# Shaping a minibinder to a Micromonospora transcriptional regulator

A tryptophan on a β-strand is the most distinctive residue of this site on the target, a helix-turn-helix transcriptional regulator from Micromonospora. An 80-residue minibinder approaches it with a helix and a strand. All structures and effects described here are computed, and none has been checked in the laboratory.

Target sequence: PGSPVPAVVADAVAAGRVLRLGYADRGGADSLRDVEPLAYLGNSVHWYLVAWCRLRDGVRCFRTDRIRAVRPLAEPVTREWRPGDLDVPVDRVRPLTLV

Starting binder: SIRHYRIVKALTKLAKKVKVLLILIQDKKKITDVIVKMPKKYSPKQVKRLFENALKKEGVKVKSVKVKQIGKNTFEVKIR

Modelled complex:
């Protein structure tokens, strides 16, 4: 499908599992990282998986068009965040900068 | 889940059509929580109708779509 959020990403997030992502960073090199999905964030042009990244040990926004592979792991996600906790304040919404 | 995928697909199409400034989607088991910032003035009733129509177009059956305005052009939408 032509969705900005690929079906495989949506299905993996709905499973409530830690995800192993193959991701193409800005430099072009693919790498693997384990992430704990928190939310999707988007505008009319770009979409992001917002997740706790275990490699970075912090929250990252992953552009969905740069996700090369998604593998749900057996480990369940137990981390919960409110919108205010995701560095996207509900009363101040601004576009994401280029990553 | 096919239902979760269809909801996300509906909302991404809506976000593009309306040209939302920002949309945040969280799936919390029995409910989908959305924070959306609209590009112009909409009433909560208009936002509710937009979301319901988008979900219907993708074949998603929902128990409710509840909309609360939480800021200037910013709405919380709860989909069950």
């Amino acid at each position: 499908p032509g969705s900005p959020v690929p079906a495989v990403v949506a299905d993996a997030v709905a499973a409530g599992r830690v995800l192993r992502l193959g991701y193409a960073d800005r430099g072009g090199a693919d790498s693997l990282r384990d992430v704990e999905p928190l939310a999707y964030l988007g505008n009319s042009v770009h979409w992001y998986l917002v997740a706790w990244c275990r490699l970075r040990d912090g929250v990252r926004c992953f552009r969905t068009d740069r996700i090369r592979a998604v593998r749900p792991l057996a480990e369940p996600v137990t981390r919960e965040w409110r919108p205010g906790d995701l560095d996207v304040p509900v009363d101040r919404v601004r576009p994401l900068t280029l990553v | 889940s096919i239902r979760h995928y269809r909801i996300v697909k509906a909302l991404t199409k809506l976000a593009k059509k309306v040209k939302v400034l920002l949309i945040l989607i969280q799936d919390k088991k029995k409910i989908t929580d959305v924070i959306v910032k609209m590009p112009k003035k909409y009433s909560p009733k208009q936002v509710k109708r937009l979301f319901e129509n988008a979900l219907k177009k993708e074949g998603v059956k929902v128990k409710s779509v509840k909309v609360k305005q939480i800021g200037k052009n910013t709405f919380e939408v709860k989909i069950r």

The binder's first helix lies across that tryptophan, Trp47, while its first strand forms backbone hydrogen bonds with the target's Tyr40 and Gly42. Each variant is compared with the baseline, meaning the best design so far.

## The first strand and the first helix

The first substitution is I23H. The binder's Ile23 rests against target Gly42 and Trp47 and shares a backbone hydrogen bond with Gly42. As a result of I23H, much of the predicted affinity is lost. No reliable bound pose emerges, probably because a polar imidazole is a poor replacement for an aliphatic chain beside the indole.

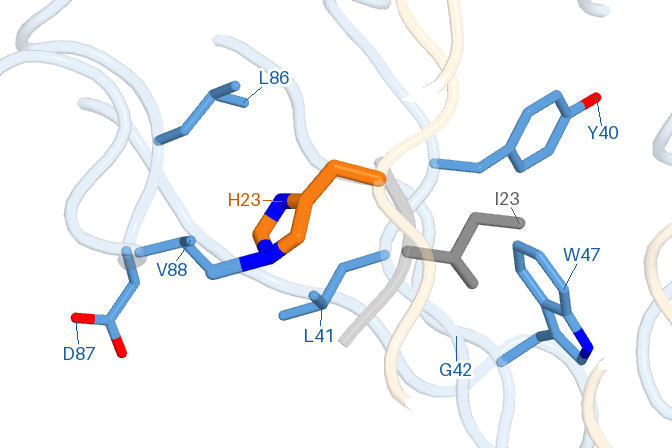
I23H, with the old side chain in gray, the new one in orange and target residues, including Gly42 and Trp47, in blue. In every panel, a dashed line is a polar contact in that particular model; some don't hold up in repeat predictions, and the text doesn't count them.

H4N alters the helix, where His4 touches the target's Ala10 and Ala14. The modelled effect on binding is strongly negative, and the binder's placement becomes uncertain. Asparagine can still form hydrogen bonds, so the missing feature may be a ring that covers the alanines.

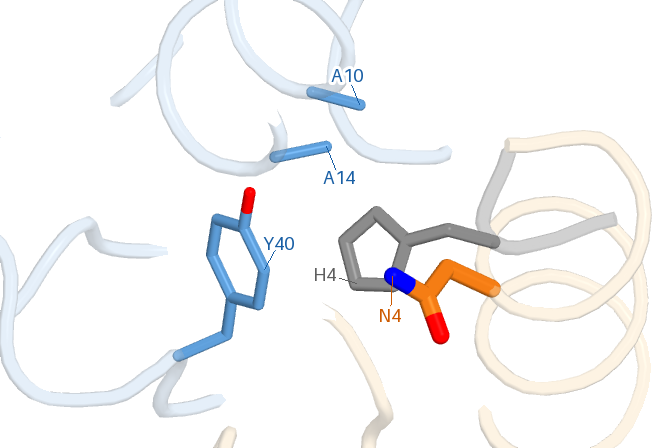
H4N beside target Ala10, Ala14 and Tyr40.

Farther along the helix, T12I replaces a threonine lying against target Pro4 and Trp47. Evaluated for predicted binding, it is highly unfavorable. There is no dependable pose to inspect, but trading a hydroxyl for an ethyl group may crowd this spot.

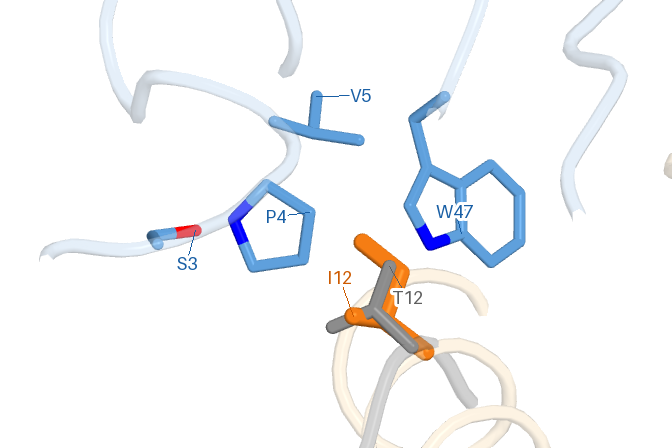
T12I near target Pro4, Val5 and Trp47.

The next variant combines S1K with T12F. Ser1 only grazes target Asp11 and Ala14, while Thr12 again starts against Pro4 and Trp47. The variant shows far poorer predicted binding and no settled pose. Neither substitution is isolated, although the result agrees with limited room at position 12.

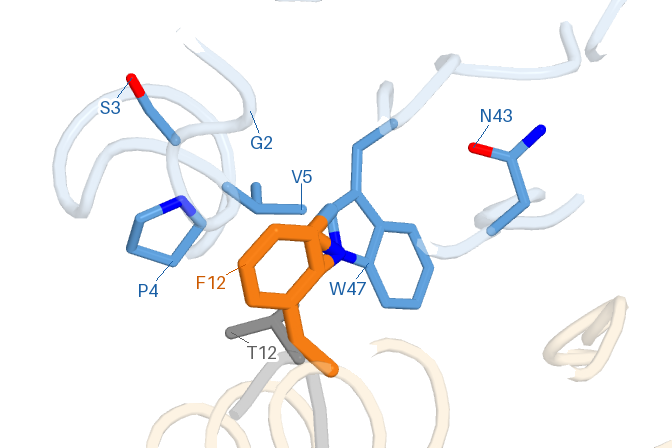
T12F among target Pro4, Val5, Asn43 and Trp47.

Y5A and I23A together shorten Tyr5, which meets target Ala7, and Ile23, which meets Gly42 and Trp47. The prediction classes this pair as strongly affinity-reducing, and the complex is poorly defined. Lost nonpolar surface is a plausible cause, but the share of each substitution is unknown.

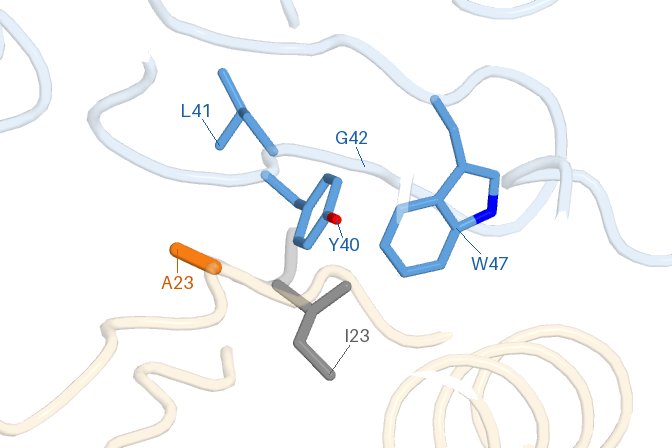
I23A laid onto the baseline pose, near target Gly42 and Trp47.

L24D puts a carboxylate where Leu24 nestles among target Ala39, Leu41 and Leu86. As a result, computed affinity falls steeply, and no convincing pose remains. Burying a charge means stripping away its water, a cost these nonpolar neighbors probably cannot repay.

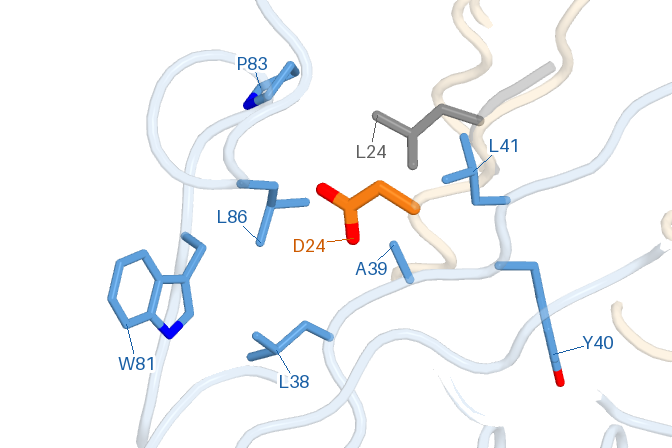
L24D laid onto the baseline pose, with target Ala39, Leu41 and Leu86.

H4D returns to the histidine over target Ala10 and Ala14. Its expected effect on binding is sharply negative, leaving the bound arrangement unresolved. Since neutral asparagine also fares badly, loss of the ring explains both results more simply than charge does.

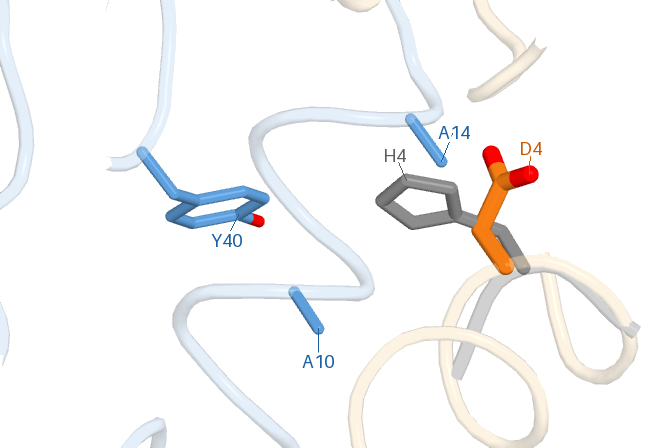
H4D laid onto the baseline pose, beside target Ala10, Ala14 and Tyr40.

I23F offers target Gly42 and Trp47 an aromatic ring in place of isoleucine. The computed verdict on binding is very unfavorable, and the binder cannot be placed reliably. Hydrophobicity alone seems insufficient here: a rigid, flat ring may not fit where an aliphatic chain does.

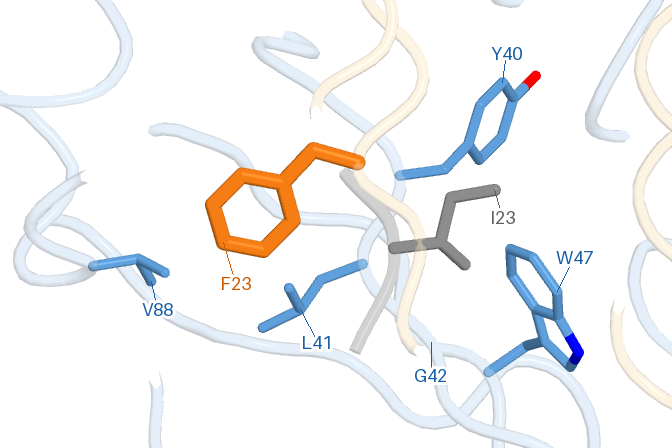
I23F near target Tyr40, Gly42 and Trp47.

## Around the target's Asn43 loop and along the paired strand

V20S and Q26H change a loop valine touching target Asn43 and a strand glutamine touching target Ala39. This variant shows much weaker modelled binding. With no trustworthy pose, the contacts cannot say which substitution is responsible, or why.

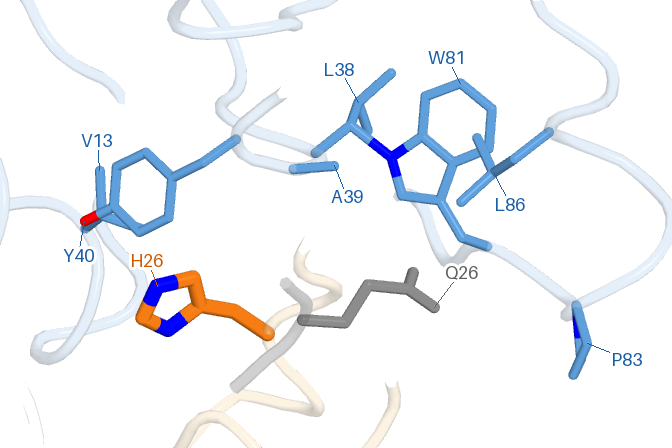
Q26H near target Leu38, Ala39 and Trp81.

A15I enlarges a helix alanine that sits against target Trp47. It is classed as affinity-reducing in the prediction, though less severely than the preceding variants, and the starting design remains the baseline. The pose is again uncertain. Isoleucine branches close to the backbone, which may be awkward at this point in the helix.

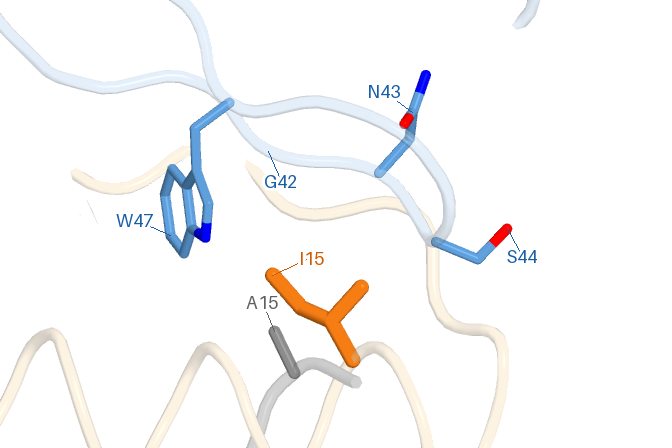
A15I beside target Asn43, Ser44 and Trp47.

A15W places an indole at the same alanine beside target Trp47. As a result, predicted affinity is gained, and this variant becomes the baseline. Trp15 keeps the Trp47 contact and reaches target Pro4, Asn43 and Ser44, suggesting that a broad ring spans surface that smaller side chains cover poorly.

The pose also shifts. The backbone bond to target Gly42 passes from binder Ile23 to Leu21, which also meets Trp47. Ile23 now pairs with target Tyr40, and binder Leu24 leaves target Leu41. This change of register, meaning which residues face each other across the strands, may contribute too.

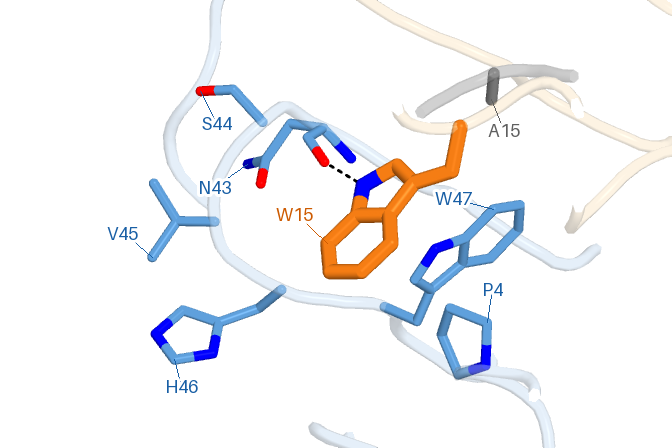
A15W with target Pro4, Asn43, Ser44 and Trp47.

I23M and K29G come next. Ile23 now leans on target Trp47 and bonds to the Tyr40 backbone, while the loop residue Lys29 has no lasting target contact. Their joint effect on predicted binding is positive, and both enter the baseline. Met23 keeps the isoleucine's interactions and also lies against Tyr40, and Gly29 brushes target Val13, Ala14 and Gly16. Binder His4 gains target Val13 and binder Ile31 gains Tyr40, though Trp15 loses Trp47. Flexible methionine may adapt where rings cannot, but neither substitution can be credited alone.

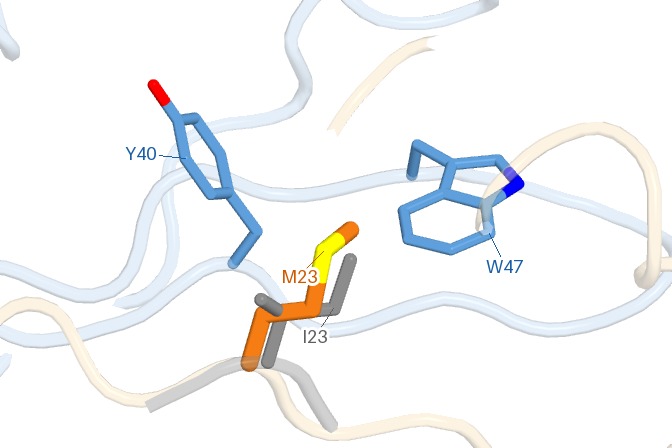
I23M beside target Tyr40 and Trp47.

W15H shrinks the ring of Trp15, which in this baseline contacts target Ser44. Evaluated for modelled binding, it is strongly unfavorable, so tryptophan stays. His15 touches target Pro1 and Trp47 and hydrogen-bonds to the Asn43 backbone. However, the pose moves: binder His4 loses target Val13 and Tyr40, and the Gly42 bond passes from binder Leu21 to Met23. Losses elsewhere may therefore outweigh attractive local contacts.

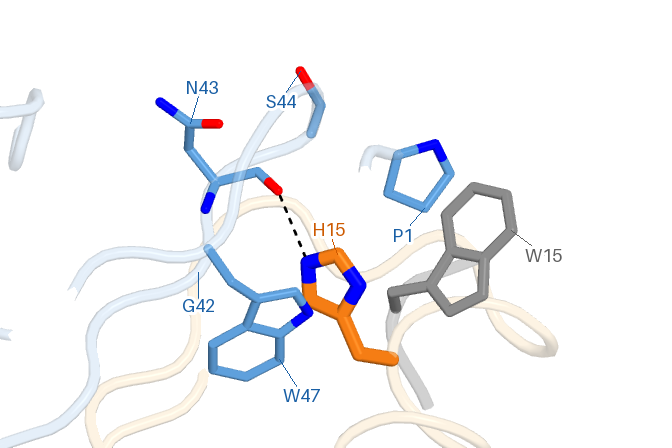
W15H near target Pro1, Asn43, Ser44 and Trp47.

## Facing the target's Glu80 to Val93 stretch

I35M changes a second-strand isoleucine that only skims target Val90. The variant shows essentially unchanged predicted binding and is not carried forward. Met35 contacts target Pro83 and Val90, while binder Lys19 reaches Val93 and binder Leu22 reaches Val90. These added contacts bring no evident benefit, perhaps because they are peripheral.

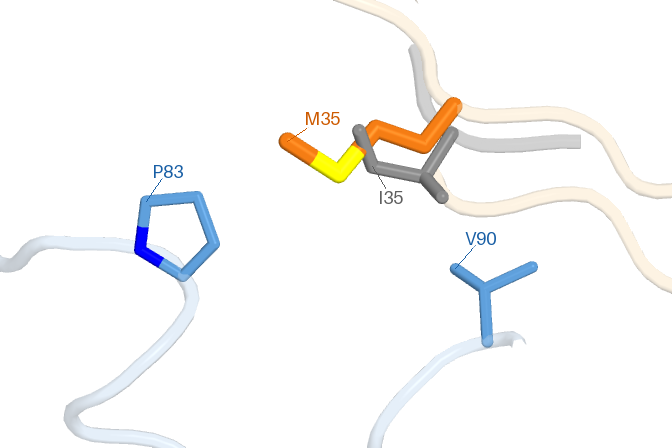
I35M with target Pro83 and Val90.

D27Q replaces a first-strand aspartate that has no persistent contact with the target. The prediction classes it as affinity-enhancing, and it joins the baseline. Gln27 lies along target Glu80 and hydrogen-bonds to the Trp81 backbone. A longer, neutral amide plausibly reaches that backbone without repelling the glutamate. The pose shifts again, so that binder Trp15 exchanges Ser44 for Pro4, Trp47 and a hydrogen bond to the Asn43 backbone, while binder Leu21 releases Gly42 and Trp47.

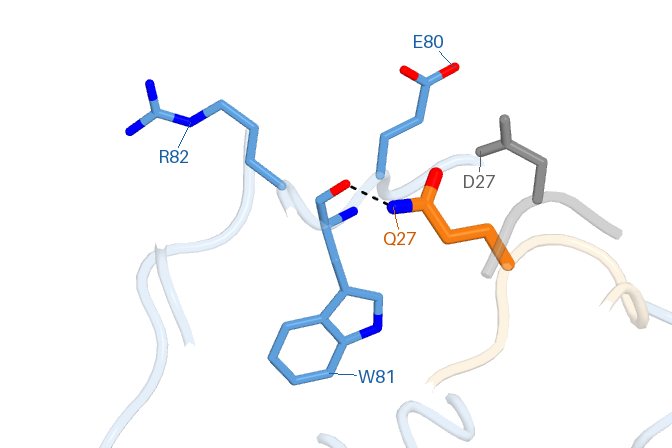
D27Q beside target Glu80, Trp81 and Arg82, with the previous binder laid onto the new pose.

M23E introduces a charge where Met23 now sits among target Ala39, Leu41, Leu86 and Val88. As a result, a large part of the expected affinity is lost, and methionine is retained. No credible pose is found. As with L24D in the starting register, the likely problem is a carboxylate facing this nonpolar patch.

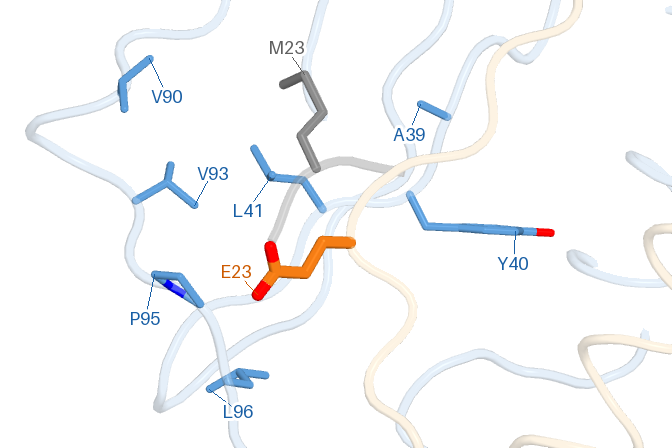
M23E near target Ala39, Tyr40 and Leu41.

## The whole interface

The best design carries A15W, I23M, D27Q and K29G. It is predicted to bind far better than the starting design, and its interface is modelled with confidence.

Final binder: SIRHYRIVKALTKLWKKVKVLLMLIQQKGKITDVIVKMPKKYSPKQVKRLFENALKKEGVKVKSVKVKQIGKNTFEVKIR

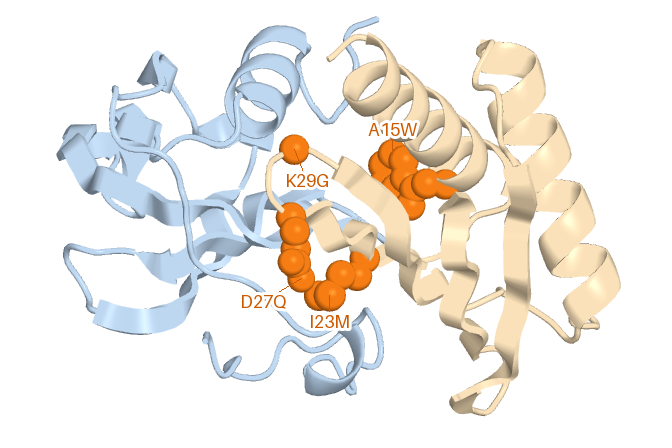
The final complex, with the target in pale blue, the binder in pale orange and side chains that differ from the start as orange spheres.

The predictions favor a binder strand that pairs with the target's backbone and covers the nonpolar surface on either side. In the final register, binder Leu22, Leu24 and Gln26 pair with target Gly42, Tyr40 and Leu38, respectively. The leucines cover Trp47, while a flexible, nonpolar side chain at binder position 23 faces the Leu41 and Leu86 patch. A neutral amide at position 27 suits target Glu80 and Trp81.

On the binder's helix, they favor histidine at 4 against target Ala10, Ala14 and Tyr40, compact threonine at 12, and tryptophan at 15 spanning target Pro4, Asn43 and Trp47. They disfavor asparagine or aspartate at 4, larger hydrophobic residues at 12, isoleucine or histidine at 15, rings at 23 (tried only in the starting register), and acidic side chains facing the target's leucine patch.